# Design review: a minibinder against a Methanocella PadR-family regulator

The target was a PadR-family transcription regulator from Methanocella.

Target sequence: MADLDLIILGSLLGMPAHGYQLKQNIELTYGKRYVNLSNSRLYPRLSKLEADGYIEGKREPQEKVPDRKTFHVTPAGIERLKELVATPLGPREDEFDFLARASFFGLITADERRKIIEPLYQAKVNELAEARKKREQFGQYMDKFSLAVLDYGIAAIGNTVEMYRKLLDAE

Starting binder sequence: DDDFTIEELIDKIDEDPSNITDAIYSKEHKDAKALIKLLKDLIKEVKNPKAKEELKKLLDAVEKEYKKTGIKNPQELLDAVYN

Predicted complex (target, then binder):
């Protein structure tokens, strides 16, 4: 999973929220399968981000329940988010972790985006070439179900290559 | 990924009563009875009079909603109270 701070800061930058609403917003945006976010993970992290000055809680009056804090990203929080978005992917990060960062690529420079994307692009281009070579070399010996799976995989790799190219060209 | 201790919750609530909602949501409650017990324990332990008042208000709302709806799941119960 992408850095939880990146997800929190990015979500709050898009829409200030109190903790309950923020959790709902994150789950709606990323889906529970990608982000399995418990309250015991979220709320201590919110407290830490507030203590570090990256978010600020503003009191929201309530009538029959306690007042709530609506969290806003601070200028320091925006700079932290930029740092997190610009960090190269680690070896355990996957395509979904990349997509979470990519939604915030407008916050960083084209050179910073290229540093992240270019190695991924080159690796995926090589992966596509290898898959096409396998198809050409062995396709005639494959049963129809195995071939359909391979052809789907080739198309999926190709789609990823195209996405990287578009993001690199987005200037 | 560190759950708050009960002492940390008390401190946050004493510092600012607007922390009550997030503090209560931060805990995984076993059932509705555990939620109600936590609220009662917090009322006893916090020193800030405004925090006690706000916790009593929340306890009352939770108990009323529990009686009205019979919701036993503590997260659903909290959601019903706040929504």
């Amino acid at each position: 999973m992408a850095d939880l701070d990146l997800i929190i800061l990015g979500s709050l930058l898009g829409m200030p929220a109190h903790g309950y609403q923020l959790k709902q917003n994150i789950e709606l945006t990323y889906g529970k399968r990608y982000v399995n976010l418990s309250n015991s993970r979220l709320y201590p992290r919110l407290s830490k981000l507030e203590a570090d000055g990256y978010i600020e809680g503003k009191r929201e009056p309530q009538e029959k329940v306690p007042d709530r804090k609506t969290f806003h990203v601070t200028p320091a929080g925006i700079e932290r988010l930029k740092e997190l978005v610009a960090t190269p992917l680690g070896p355990r990060e996957d395509e979904f972790d990349f997509l979470a960062r990519a939604s915030f690529f407008g916050l960083i420079t084209a050179d910073e985006r290229r540093k992240i994307i270019e190695p991924l692009y080159q690796a995926k281009v090589n992966e596509l070439a290898e898959a096409r070579k396998k198809r050409e070399q062995f396709g005639q010996y494959m049963d129809k179900f195995s071939l359909a799976v391979l052809d789907y995989g080739i198309a999926a790799i190709g789609n990823t290559v195209e996405m990287y190219r578009k993001l690199l060209d987005a200037e | 990924d560190d759950d708050f201790t009960i002492e940390e919750l008390i401190d946050k609530i004493d510092e600012d009563p607007s922390n009550i909602t997030d503090a209560i949501y931060s805990k995984e409650h076993k059932d509705a009875k555990a939620l109600i017990k936590l609220l009662k324990d917090l009322i006893k332990e916090v020193k800030n009079p405004k925090a006690k008042e706000e916790l009593k208000k929340l306890l009352d709302a939770v108990e009323k909603e529990y009686k009205k709806t019979g919701i036993k799941n503590p997260q659903e119960l909290l959601d019903a109270v706040y929504n």

Nothing here was measured experimentally; all structures and binding effects are computational predictions.

## D to L at position 22

As a variant of the starting design, the candidate with D to L at position 22 was predicted to be a weaker binder. D22, in the binder's second helix, had rested against target Y43 and F71. With leucine, the complex could not be modelled reliably, so its new contacts were unknown. Leucine is similar in size but cannot form side-chain hydrogen bonds, which suggested a role for the carboxylate. The starting design remained the running best.

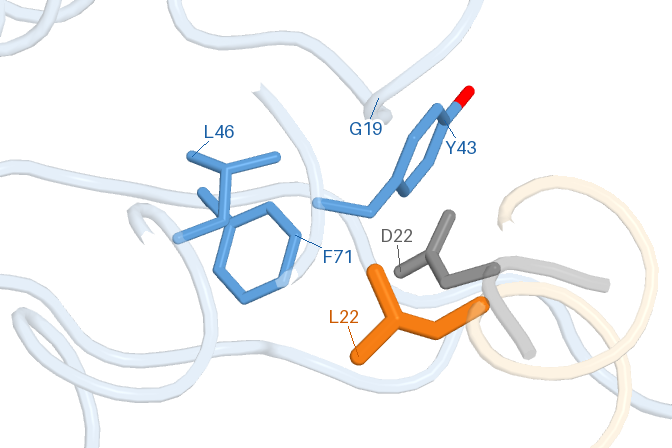
D to L at binder position 22, with the old side chain in gray, the new one in orange and target G19, Y43, L46 and F71 in blue. Throughout, dashed lines are the polar contacts of just the one model drawn; the text counts only contacts that most of the models share.

## E to K at position 28

A charge reversal in a binder loop, E to K at position 28, left predicted binding about as it was. E28 had only grazed target S38, N39 and S40, and K28 found no lasting partner, so charge seemed to matter little here. Elsewhere, binder F4 left target P44 and S47 for N39, and binder K12 lost its hydrogen bond to target S47. The replacement was not kept.

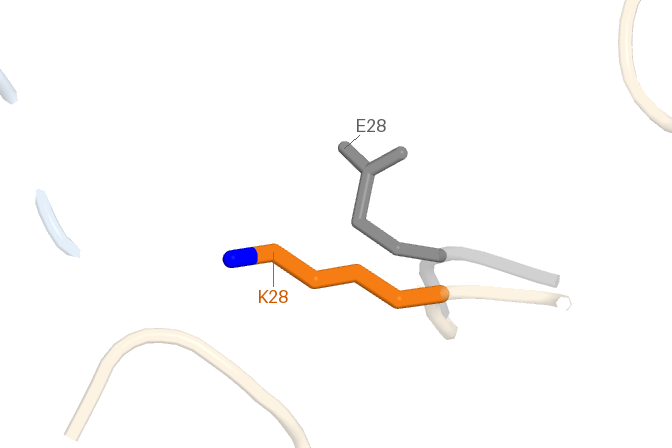
E to K at binder position 28, with the old binder overlaid on the new pose and no target residue near enough to draw.

## Y to F at position 25

The variant with Y to F at position 25 probably bound about as strongly as the running best, according to the prediction. In the second helix, Y25 had lain against target Y20 and Y43 and made a backbone hydrogen bond to target N39. F25 retained only the Y20 contact, while binder T21 gained a hydrogen bond to the backbone of target P66. The hydroxyl appeared dispensable, but removing it offered no advantage, and tyrosine stayed.

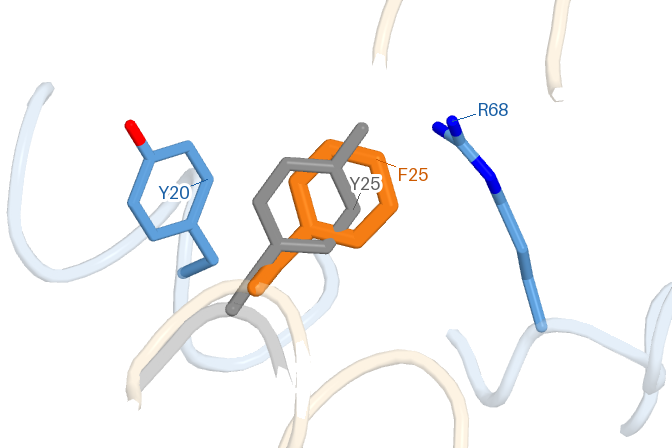
Y to F at binder position 25 beside target Y20 and R68, with the old binder overlaid on the new pose.

## E to D at position 28

Against the running best, the candidate with E to D at position 28 was predicted to be a roughly equal binder. The shorter acid formed a hydrogen bond to target S40, which glutamate had merely brushed. Such a bond at the edge of an interface competes with water, perhaps explaining the lack of benefit. It was not carried forward.

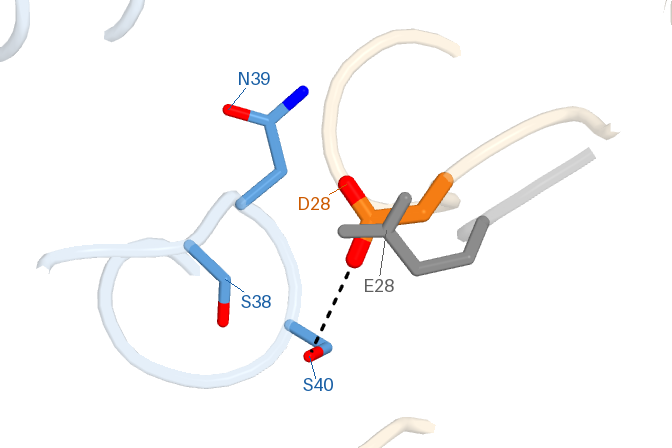
E to D at binder position 28, with target S38, N39 and S40.

## N to M at position 83

At the binder's C-terminus, N to M at position 83 weakened predicted binding. Neither residue made sustained contact with the target, so the contacts did not explain the loss. Asparagine was retained.

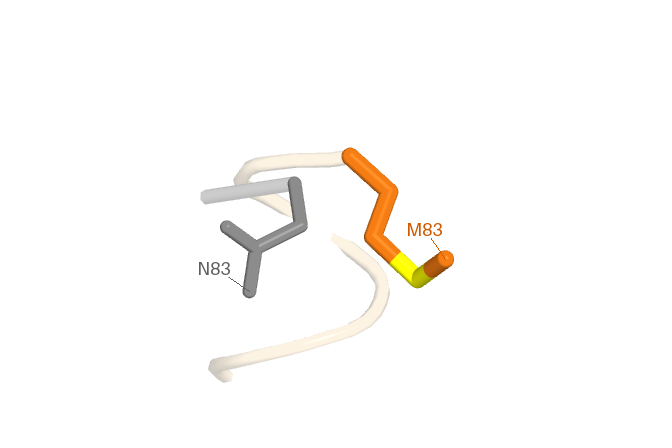
N to M at binder position 83, with the old binder superimposed on the new pose and no target residue within drawing range.

## D to T at position 22

The variant with D to T at position 22 was expected to bind less strongly than the running best. Where aspartate had met target Y43 and F71, threonine yielded no trustworthy arrangement of the complex. Both a hydrophobic and a small polar replacement had now fallen short, suggesting that the site depended on aspartate's charge or geometry. D22 stayed.

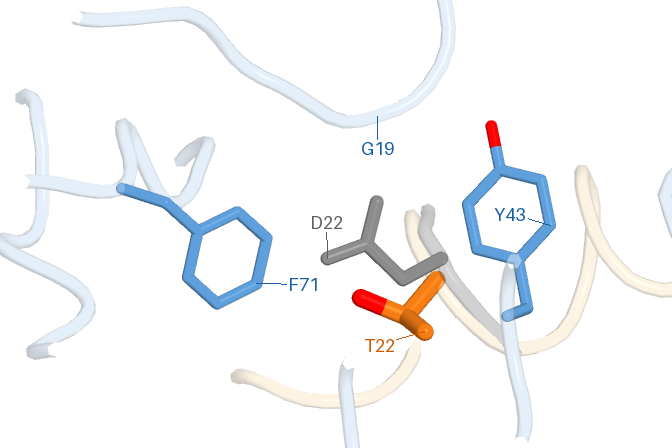
D to T at binder position 22, with target G19, Y43 and F71.

## K to M at position 57

As a variant of the running best, K to M at position 57 gave an about equally effective binder in the prediction. From the fourth helix, K57 had lain along target loop residues K64 and V65 and hydrogen-bonded to the backbone of E63. Methionine preserved the packing without the bond, as its long nonpolar chain might be expected to do. However, the binder also shifted, bringing its D2 into a salt bridge with target K23 and near the like-charged E27, so several effects may have cancelled. Lysine was kept.

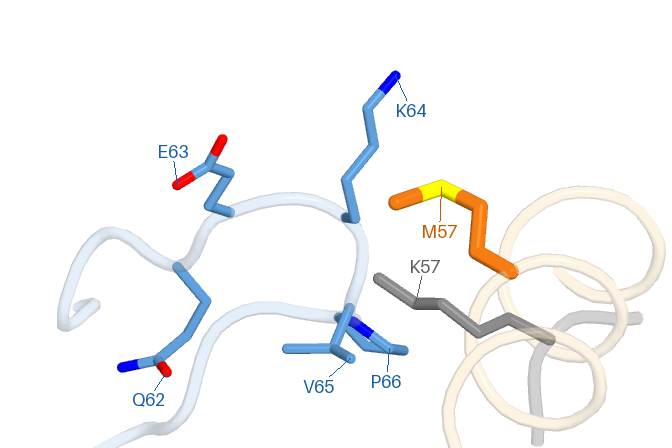
K to M at binder position 57, with the target loop from Q62 to P66.

## F to H at position 4

In the binder's N-terminal loop, F to H at position 4 weakened computed binding. F4 had nestled against target Y43, P44 and S47, whereas the histidine candidate could not be placed with confidence. A smaller, more polar ring plausibly covered this patch less well. The running best was unchanged.

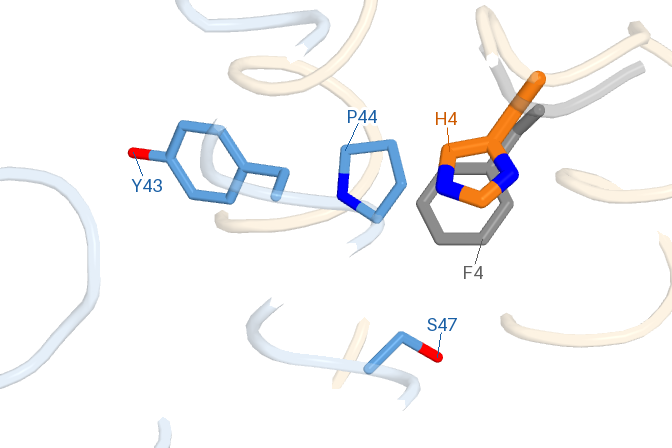
F to H at binder position 4, with the variant overlaid on the earlier pose beside target Y43, P44 and S47.

## A to L at position 23

The variant with A to L at position 23 was predicted to bind more strongly, and it became the running best. Neither side chain at this second-helix position touched the target consistently in this comparison, but contacts changed elsewhere. Binder S18 gained a hydrogen bond to target K69, and binder T21 gained one to the backbone of target P66. Binder F4 moved from target P44 and S47 to N39, and binder K12 lost its bond to S47.

Leucine may have helped indirectly, by altering how the helix sat. Most of these rearrangements had also appeared in neutral candidates, so they did not fully account for the gain.

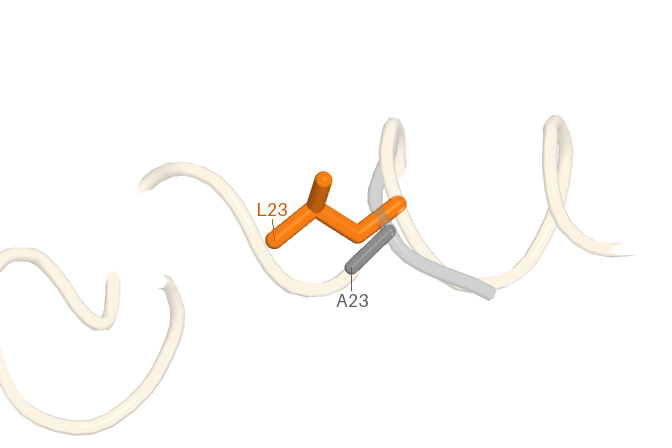
A to L at binder position 23, with the old binder overlaid on the new pose and no target residue close enough to show.

## D to F at position 3

Compared with the new running best, the candidate with D to F at position 3 was a weaker predicted binder. In the N-terminal loop, D3 had only skimmed target N39, while F3 settled against target S40. Although some contacts formed elsewhere, hydrogen bonds from binder S18, T21 and S26 to target K69, P66 and Y43, respectively, disappeared. The bulky ring may have gained its contact at the expense of the second helix's fit. It was dropped.

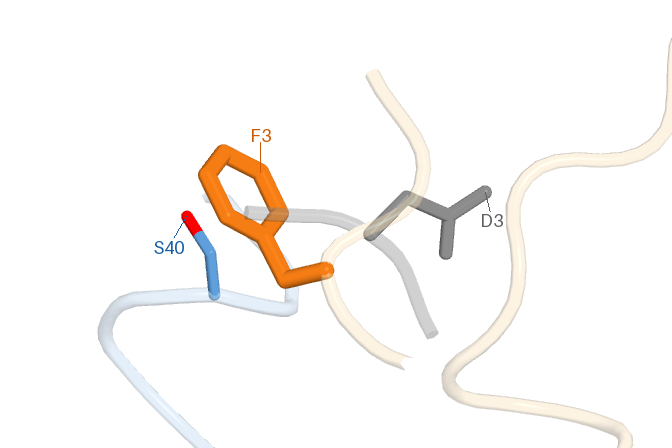
D to F at binder position 3 beside target S40, with the old binder superimposed on the new pose.

## S to M at position 26

A replacement at the end of the binder's second helix, S to M at position 26, strengthened predicted binding. Serine had touched and hydrogen-bonded to target Y43. Methionine gave up that bond but reached across target Y20, N39, L42 and Y43, preserving the backbone hydrogen bond to N39. Its flexible, nonpolar chain probably filled a largely hydrophobic space that serine was too short to occupy. Binder D3 also gained a hydrogen bond to target N39, and binder K12 came against target Y43. M26 joined L23 in the running best.

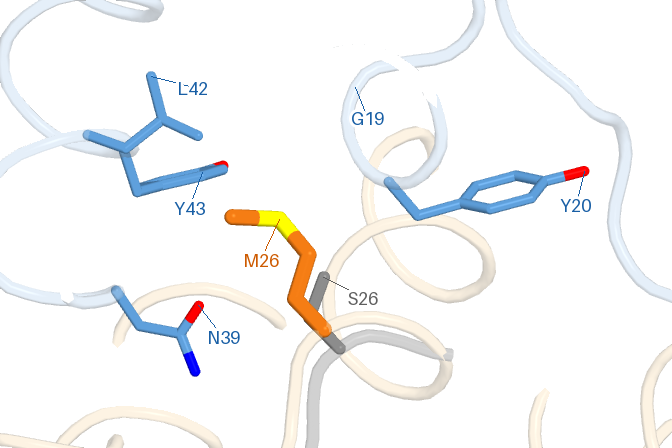
S to M at binder position 26, with target G19, Y20, N39, L42 and Y43.

## L to Q at position 23

The variant with L to Q at position 23 was expected to bind far less strongly. In the running best, L23 now leaned on target Y43. Glutamine maintained that contact and even added a hydrogen bond, but binder D2 and D3 lost their bonds to target N39, and binder I20 parted from target P66. Since leucine had outperformed both alanine and glutamine, the position seemed to need nonpolar bulk, for which an extra hydrogen bond was no substitute. L23 stayed.

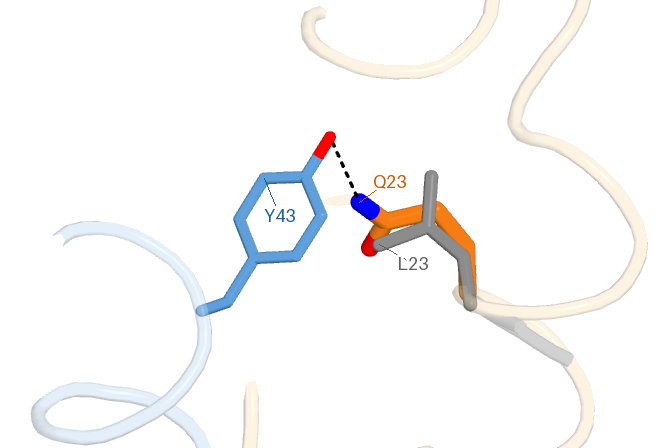
L to Q at binder position 23, with target Y43.

## K to L at position 27

As a variant of the running best, K to L at position 27 made a much weaker binder in the prediction. Both residues, in the loop after the second helix, made only glancing contact with target N39. Binder M26 gained contact with target G19, and binder I20 lost contact with target P66. These modest changes did not explain so large a drop; an effect on the binder's own loop or charge balance was possible. Lysine was retained.

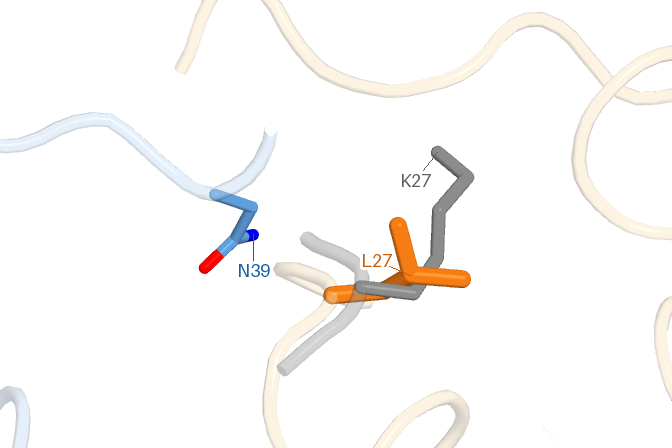
K to L at binder position 27, with target N39.

## D to W at position 1

At the binder's N-terminus, D to W at position 1 weakened modelled binding. Neither residue engaged the target steadily, but neighbouring D2 and D3 lost their hydrogen bonds to target N39, and binder D22 lost contact with target G19. Adding a large ring or removing the charge may have unsettled the terminal loop. The candidate was set aside.

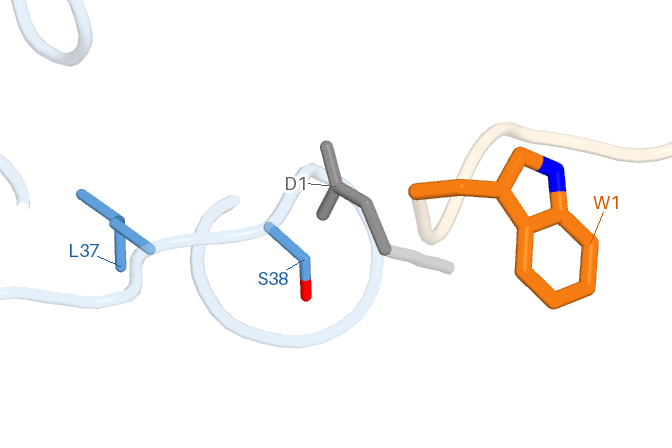
D to W at binder position 1, with target L37 and S38.

## M to Q at position 26

The variant with M to Q at position 26 probably bound less strongly, going by the prediction. Glutamine hydrogen-bonded to target N39 and stayed against N39 and Y43, but lacked methionine's contacts with Y20 and L42. The bonds from binder D2 and D3 to target N39 also vanished. The two side chains are similar in length, so methionine's advantage over both glutamine and serine likely came from combining reach with hydrophobicity. M26 was kept.

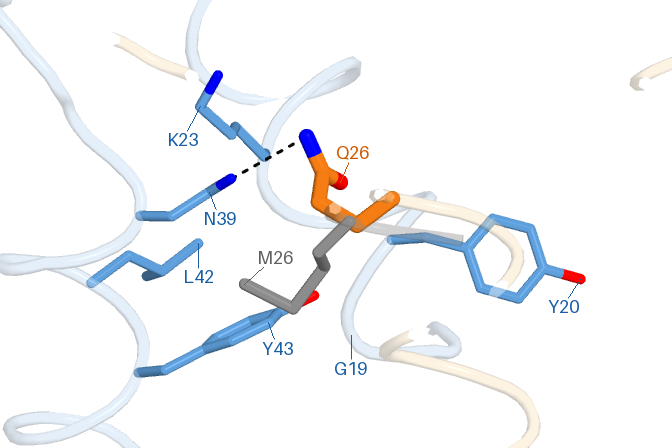
M to Q at binder position 26, with target G19, Y20, K23, N39, L42 and Y43.

## D to T at position 3

Relative to the running best, the candidate with D to T at position 3 was computed to be a weaker binder. Aspartate's hydrogen bond to target N39 gave way to a marginal contact. A new backbone bond from binder D2 to N39 and a salt bridge between binder D16 and target K69 evidently did not compensate. With phenylalanine also unfavorable, this loop position appeared to prefer aspartate's shape or charge, and D3 remained.

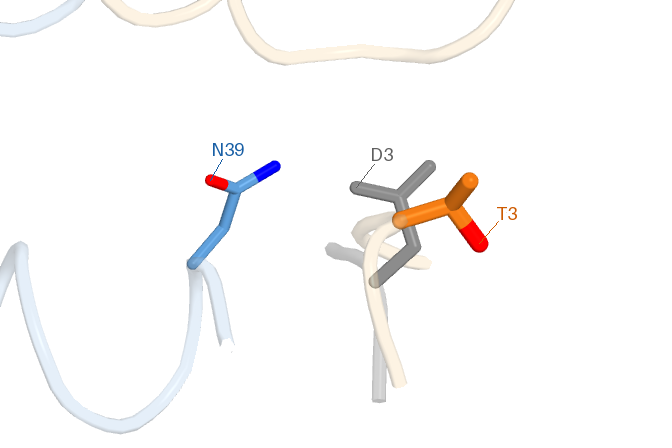
D to T at binder position 3, with target N39.

## K to M at position 12

In the binder's first helix, K to M at position 12 strengthened predicted binding and was carried into the running best. Direct contact actually lessened: lysine had rested on target Y43, while methionine only brushed Y43 and P44. Around it, binder D22 gained a hydrogen bond to target Y43 and binder F4 gained contact with target S40. Removing a charge beside Y43 may have let these residues fit better. The gain came despite binder S18 losing a hydrogen bond to target R59 and binder D16 approaching the like-charged target E50.

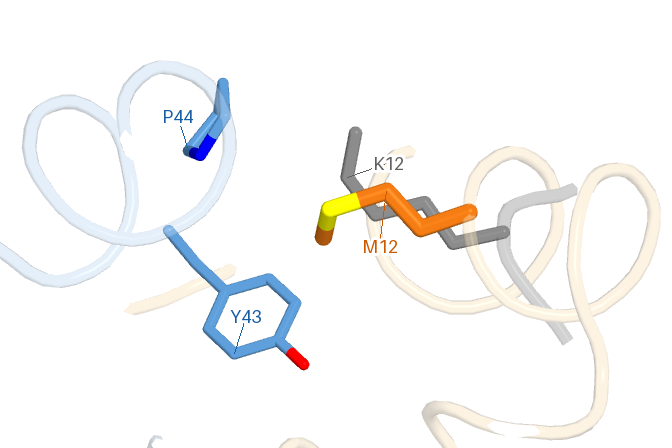
K to M at binder position 12, with target Y43 and P44.

## F to H at position 4, alongside M12, L23 and M26

The variant with F to H at position 4, made this time from the updated running best, was predicted to bind far less strongly. F4 had covered target N39, S40 and Y43. Histidine stayed against N39 and S40 and hydrogen-bonded to the N39 backbone, but no longer reached Y43. Binder D22 also lost its packing and hydrogen bond with Y43, and binder L58 separated from target V65. Together with the earlier histidine result, this suggested that the phenyl ring supported the arrangement around Y43. F4 was retained.

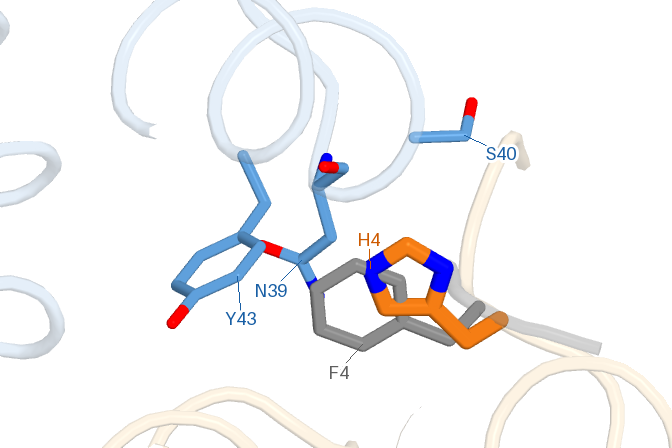
F to H at binder position 4, with target N39, S40 and Y43.

## The design with M12, L23 and M26

The best design overall combined A to L at position 23, S to M at position 26 and K to M at position 12. Its predicted binding was far better than that of the starting design, and its interface was modelled with confidence.

Final binder sequence: DDDFTIEELIDMIDEDPSNITDLIYMKEHKDAKALIKLLKDLIKEVKNPKAKEELKKLLDAVEKEYKKTGIKNPQELLDAVYN

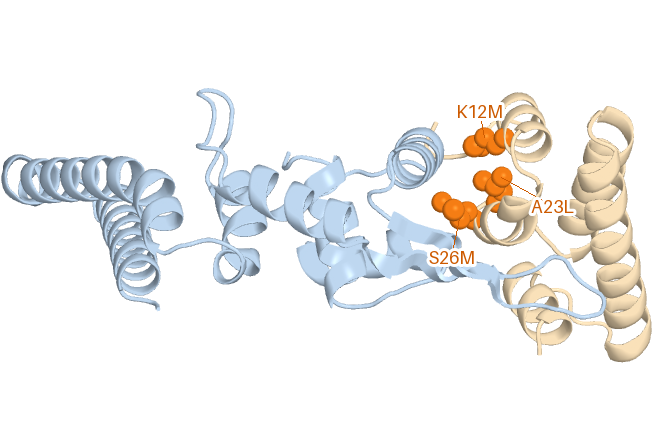
The whole final complex, with the target in pale blue, the binder in pale orange and the replaced side chains M12, L23 and M26 as orange spheres.

## What the predictions favored

The predictions favored nonpolar side chains around target Y43: a phenyl ring at binder position 4, leucine at 23, and methionine at 26, which also reached target Y20. Methionine was preferred to lysine at nearby position 12. Within this group, position 22 favored aspartate, which in the final model hydrogen-bonded to target Y43 and to the backbone of G19 and Y20. Those two residues begin a target helix, where exposed backbone amides typically suit a carboxylate.

On one flank, binder D2 and D3 held target N39 through hydrogen bonds, with aspartate the best residue tried at position 3. On the other, binder S18 and N19 bonded to target K69, while binder I20, T21, K57, L58 and Y82 engaged the target loop around V65 and P66. Of this latter group, only position 57 was varied. It tolerated methionine, just as position 25 tolerated phenylalanine and position 28 either charge.

The predictions argued against polar replacements at binder positions 4, 23 and 26, even when the new side chain made a hydrogen bond, and against giving up D3 or D22. They also disfavored the hydrophobic replacements tried at positions 1, 27 and 83, where having little contact with the target did not make a residue safe to change.